The target was a flagellin from Erythrobacteraceae, possibly a single domain of it. Its binding site combined a largely hydrophobic helical surface, neighbouring loops and an acidic patch.

Target sequence: MLRAVDPHEAYRRVELDARVSGSHGADLVRLCLREVDVALGQALWAQDNQRPDVRRRALERAQNGLGALRLGVDRQNPVAPALLAFYEGLAAAVAQNQVRFDPAKVAAVRADLVEVSGAMLGQRALGRAA

Starting nanobody: EVQLVESGGGLVKPGGSLRLSCAASGFTLSNYIMAWFRQAPGKEREFVSAILSKSFTHYADSVKGRFTISRDNAKNSLYLQMNSLRAEDTAVYYCAASSLAGLQYKGPSFDVWGQGTLVTVSS

All structures and outcomes here were computed rather than measured, so they are plausible but untested. Numbering runs sequentially along each chain, without an antibody scheme. Each trial was built on and compared with the reference, the best design up to that point.

## Trial 1: I33Y+Y105F

Binder Ile33 in CDR1 had no stable contact, while Tyr105 in CDR3 rested on target Gly25. Predicted affinity fell sharply. The variant could not be placed reliably, leaving no contacts to explain why.

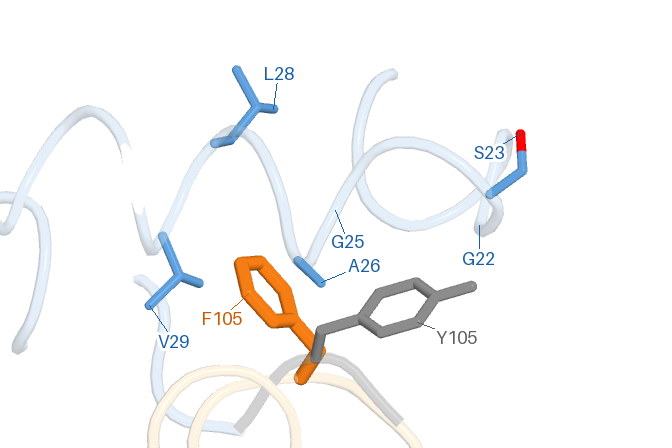
Y105F overlaid on the earlier pose near target Gly25 and Val29, with the old side chain gray, the new orange and target residues blue. In every panel, a dashed line is a polar contact in that particular model; the description keeps to bonds found in a majority of the models.

## Trial 2: L103W+K106G

In CDR3, Leu103 touched target Val79 and made a backbone hydrogen bond to Asn77; Lys106 had no steady partner. Predicted affinity fell. Trp103 reached target Gly25, Ala26, Val29 and Met120, and Gly106 bonded to Asp74's backbone. However, the binder shifted and lost its CDR2 hydrogen bonds to target Asp112, perhaps outweighing those gains.

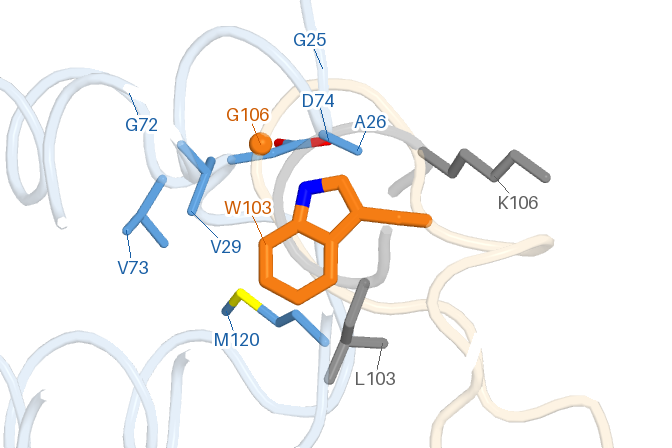
L103W+K106G near target Val29, Asp74 and Met120.

## Trial 3: H58M+Q104M

His58 in CDR2 lay against target Pro81 and Ala82. Gln104 in CDR3 touched target Val29 and Val73 and hydrogen-bonded to Tyr87 and Leu69's backbone. The swaps lowered predicted affinity. Both methionines kept similar packing, but Met104 could not make glutamine's hydrogen bonds, one possible cost.

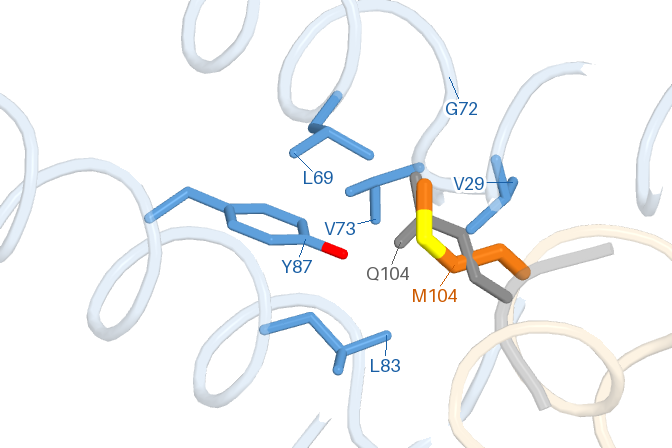
Q104M among target Leu69, Val73 and Tyr87.

## Trial 4: Y32F+Y105G

Tyr32 in CDR1 contacted target Gln123 and Leu126, and binder Tyr105 met target Gly25. Predicted affinity held about level. In a shifted pose, Phe32 touched target Gly122 and Leu126, while Gly105 grazed Asp74. Neither tyrosine appeared essential.

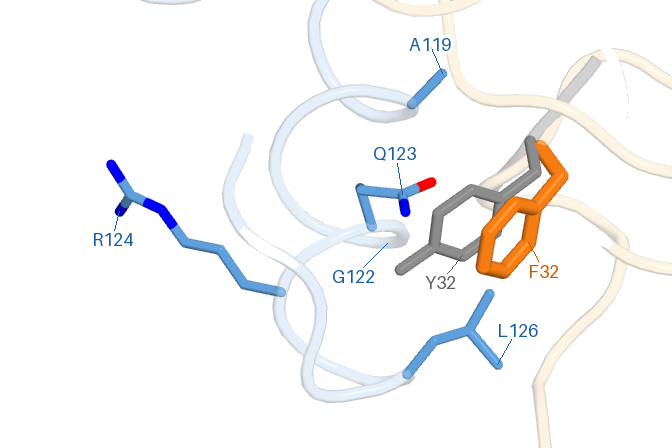
Y32F beside target Gly122, Gln123 and Leu126.

## Trial 5: H58M+Y105S

Binder His58 sat on target Pro81 and Ala82, and Tyr105 on Gly25. There was a large fall in predicted affinity. The replacements kept those partners, Ser105 adding target Ala26, but hydrogen bonds from binder Ser53 to target Asp112 and binder Gly107 to target Asn77 disappeared. These indirect losses may have mattered.

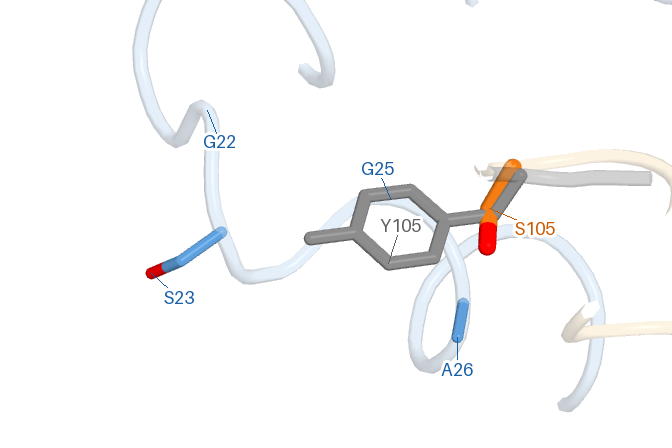
Y105S beside target Gly25 and Ala26.

## Trial 6: Q104V+G107N

In CDR3, Gln104 bonded to target Leu69 and Tyr87, and Gly107 to Asn77. Predicted affinity dropped. The shorter Val104 reached only target Gly25 and Val29, and Asn107 brushed Gly22. The pose moved, with CDR2 hydrogen bonds switching from target Asp112 to Glu115, possibly a poorer arrangement.

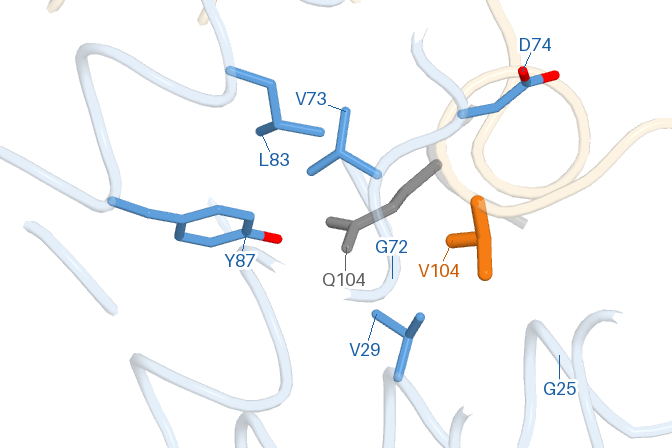
Q104V near target Gly25, Val29 and Tyr87.

## Trial 7: S53R+V112A

Ser53 in CDR2 hydrogen-bonded to target Asp112 and touched Glu115; the binder's Val112, in CDR3, met target Leu126. Predicted affinity fell. Arg53 formed salt bridges with both acids, while Ala112 scarcely reached target Leu121. The binder shifted, and its Lys54, Ser55 and framework Arg71 lost their bonds to the acidic patch, suggesting that arginine's bulk offset its complementary charge.

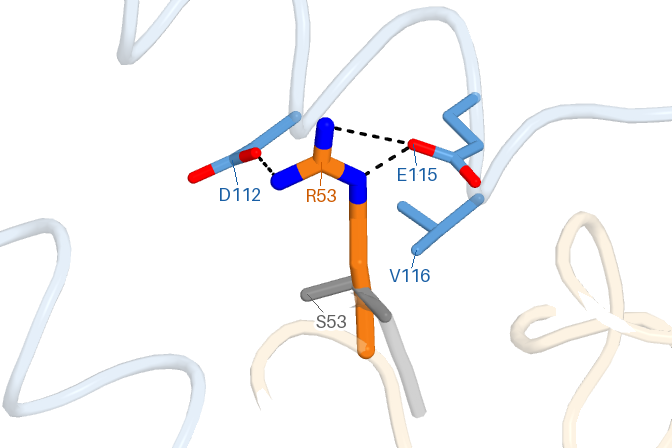
S53R with target Asp112 and Glu115.

## Trial 8: S53T+H58Y

Binder Ser53 faced target Asp112 and Glu115, and His58 faced Pro81 and Ala82. Predicted affinity rose, and both swaps entered the reference. Thr53 kept the Asp112 hydrogen bond and added packing against target Phe86, while Tyr58 extended to Ala85. Threonine's extra methyl and tyrosine's larger ring plausibly filled spare space, though neither was tested alone.

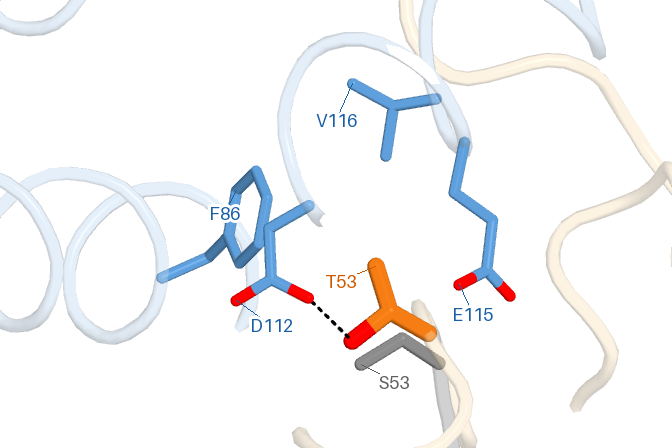
S53T with target Phe86, Asp112 and Glu115.

## Trial 9: F56I+P108L

Phe56 in CDR2 covered target Ala85 and Phe86, and Pro108 in CDR3 met target Pro78. Predicted affinity fell steeply. Leu108 kept its partner, but Ile56 lost Ala85, and the shifted binder lost hydrogen bonds to target Asp112 and Glu115. The aromatic ring or the rigid proline may have steadied the pose.

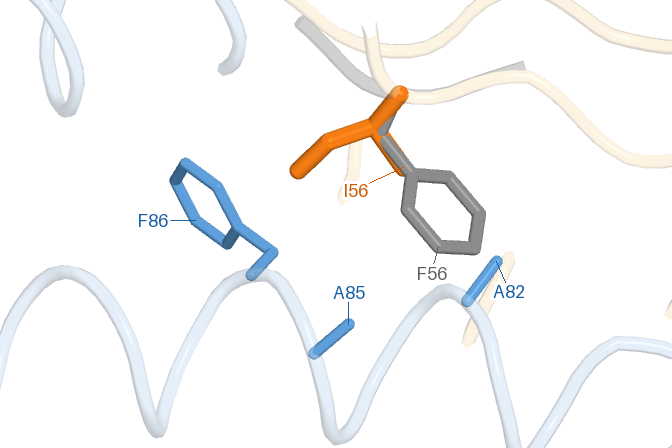
F56I near target Ala85 and Phe86, with the old binder overlaid on the new pose.

## Trial 10: L52K+F110E

Leu52 in CDR2 leaned on target Phe86, and Phe110 in CDR3 on target Val79. The pair cut predicted affinity heavily. The pose changed: Lys52 moved to target Ala119, Glu110 skimmed Gln123 and Leu126, and binder Thr53 lost target Asp112. Charged side chains probably suited the original hydrophobic partners poorly.

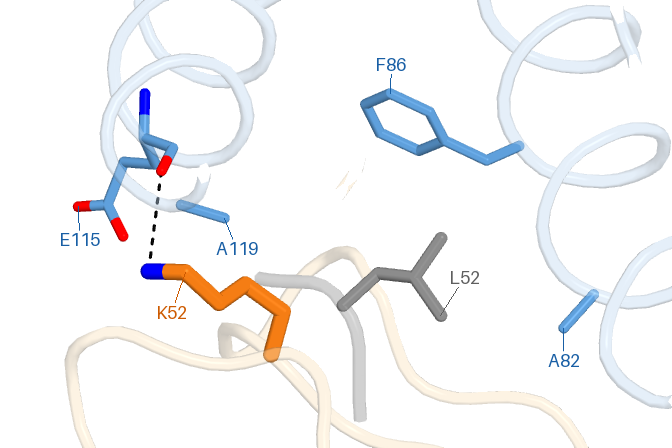
L52K with target Phe86 and Ala119.

## Trial 11: G26P+G107Y

Gly26 in CDR1 had no lasting contact, whereas binder Gly107 made a backbone hydrogen bond to target Asn77. Predicted affinity was essentially unchanged. Neither replacement engaged the target steadily, so that bond seemed dispensable or offset by new CDR3 packing.

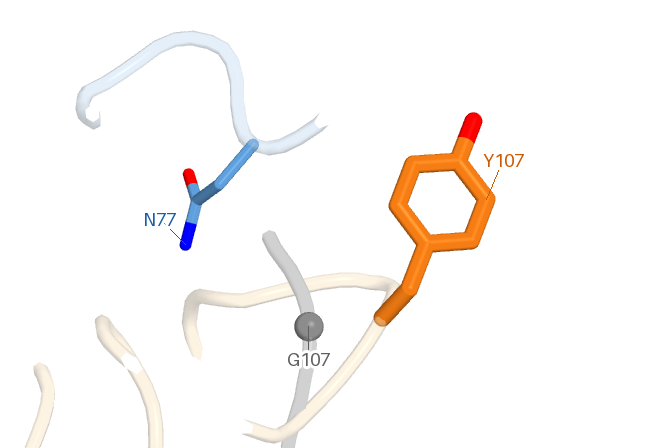
G107Y near target Asn77.

## Trial 12: K106G+G107S

Binder Lys106 lacked a regular partner, and Gly107 bonded to target Asn77. Predicted affinity stayed about the same. Neither new residue held a contact, but binder Leu100 gained target Val29, and binder Leu103 and Gln104 gained target Leu83, perhaps compensating.

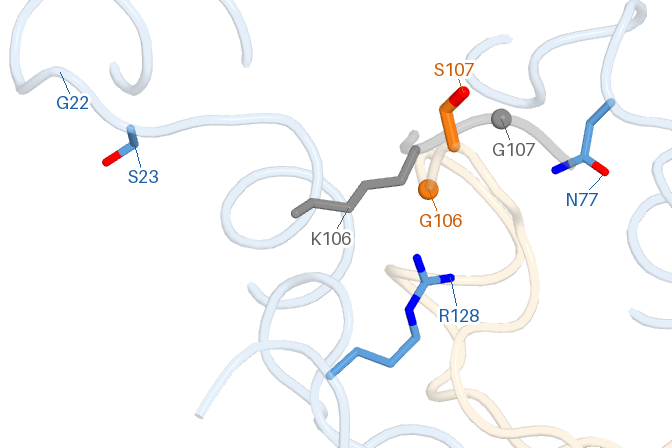
K106G+G107S near target Gly22, Asn77 and Arg128.

## Trial 13: F27I+T53H

Phe27 in CDR1 had no steady contact in this reference; binder Thr53 touched target Phe86 and Glu115 and bonded to Asp112. Predicted affinity fell a long way. Ile27 stayed unengaged. His53 added target Val116, but both it and binder Ser55 lacked the Asp112 hydrogen bonds, suggesting the ring fitted poorly.

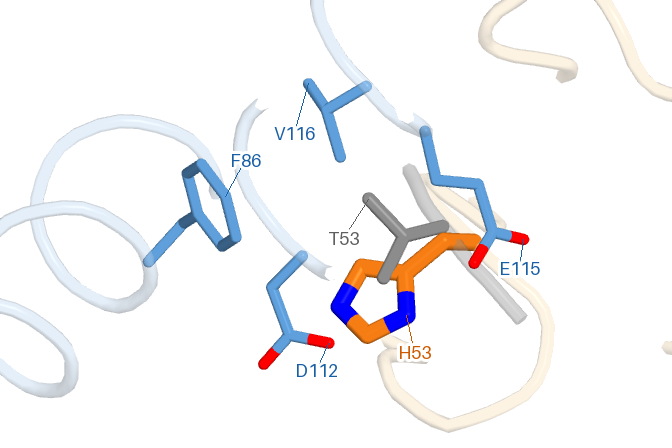
T53H among target Phe86, Asp112 and Val116.

## Trial 14: Q104V+Y105S

Binder Gln104 bonded to target Leu69 and Tyr87, while Tyr105 lay on Gly25 and Val29. No clear change in predicted affinity followed. Val104 retained only target Val29, and Ser105 grazed Asp74. The shifted pose gained packing elsewhere, which may have compensated. Both swaps had appeared in losing pairs, so their effects seemed to depend on context.

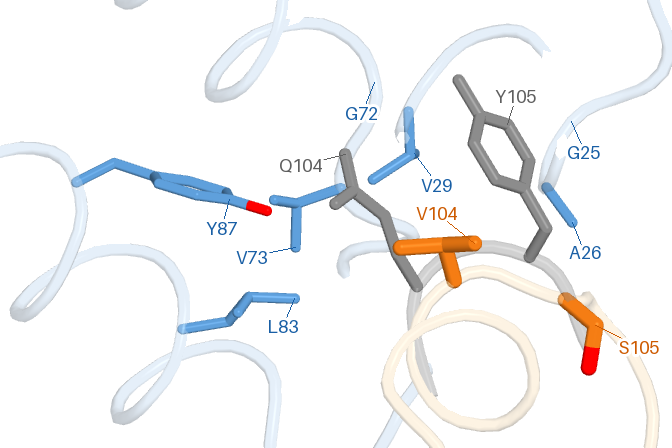
Q104V+Y105S near target Gly25, Val29 and Tyr87.

## Trial 15: T53E+P108N

Binder Thr53 hydrogen-bonded to target Asp112, and Pro108 touched Pro78. Predicted affinity plunged. Glu53 placed a negative charge close to target Asp112 and Glu115, making repulsion a likely cause. Asn108 also gave up Pro78 and only brushed target Asn77.

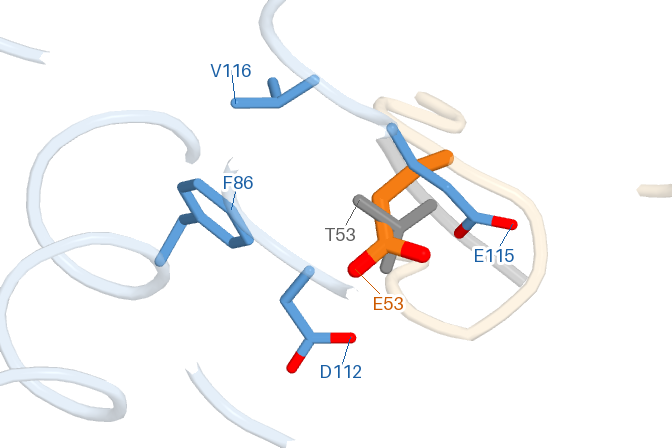
T53E beside target Asp112 and Glu115.

## Trial 16: L52Y+L100F

Binder Leu52 met target Phe86, while Leu100 in CDR3 nestled among target Leu33, Leu83, Tyr87 and Val116. The fall in predicted affinity was large. Both aromatics touched more residues, and Tyr52 hydrogen-bonded to target Leu83's backbone. The contacts did not explain the loss, though crowding was possible.

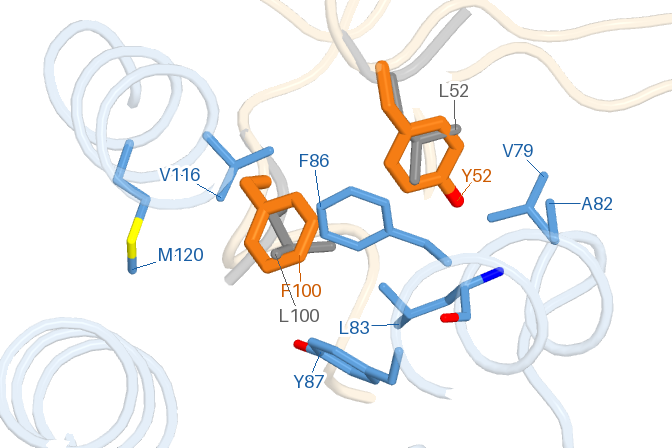
L52Y+L100F among target Leu83, Phe86, Tyr87 and Val116.

## Trial 17: L52V+T53H

Binder Leu52 and Thr53 both touched target Phe86, with Thr53 also bonding to Asp112. Predicted affinity dropped sharply. Val52 kept Phe86, and His53 hydrogen-bonded to target Asp112 and Glu115, but binder Lys54 and Ser55 lost their bonds to those acids. A bulky residue at 53 may again have disturbed its neighbours.

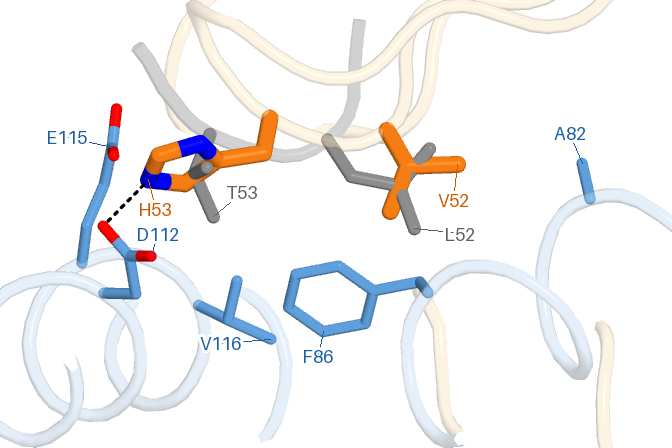
L52V+T53H near target Phe86, Asp112 and Glu115.

## Trial 18: G102R+D111E

In CDR3, Gly102 had no stable contact and Asp111 only skimmed target Leu126. Predicted affinity rose, making this the reference. Both replacements packed against target Met120, and Glu111 also touched Leu121 and hydrogen-bonded to its backbone. Binder Asn31 gained a backbone bond to target Gly118. Longer side chains probably helped reach this loop, although their separate contributions remained unknown.

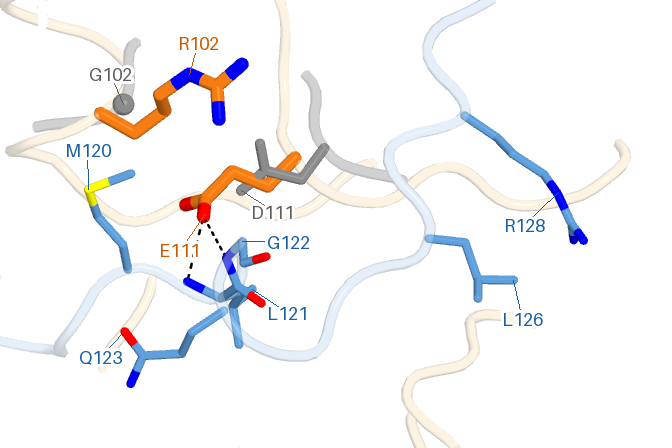
G102R+D111E with target Met120, Leu121 and Leu126.

## The final design and what the predictions favored

The best design came from trial 18 and carried S53T+H58Y+G102R+D111E. Its interface was modelled confidently, with predicted affinity far above the start.

Final sequence: EVQLVESGGGLVKPGGSLRLSCAASGFTLSNYIMAWFRQAPGKEREFVSAILTKSFTYYADSVKGRFTISRDNAKNSLYLQMNSLRAEDTAVYYCAASSLARLQYKGPSFEVWGQGTLVTVSS

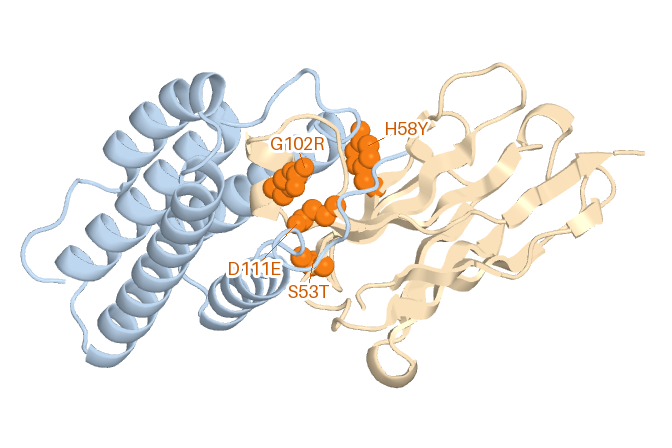
The final complex, with the target pale blue, the binder pale orange and side chains changed from the start as orange spheres.

At the target's acidic Asp112 and Glu115, the predictions favored a small hydroxyl side chain at binder position 53, supported by a Lys54 backbone bond and an Arg71 salt bridge. Across the target surface from Pro81 to Tyr87, they favored binder leucines at 52 and 100 and aromatics at 56 and 58. Hydrophobic binder residues Leu103, Pro108 and Phe110 covered target Pro78 and Val79, while the long Arg102 and Glu111 reached the target's Met120 loop.

Binder positions 104 to 107 tolerated change in some combinations. The swaps to avoid, all judged in pairs, were arginine, histidine or glutamate at 53, methionine at 58, charges at 52 and 110, and aromatics replacing the interface leucines. Extra contacts alone did not ensure higher predicted affinity, particularly when CDR2 lost its hydrogen bonds to the acidic patch.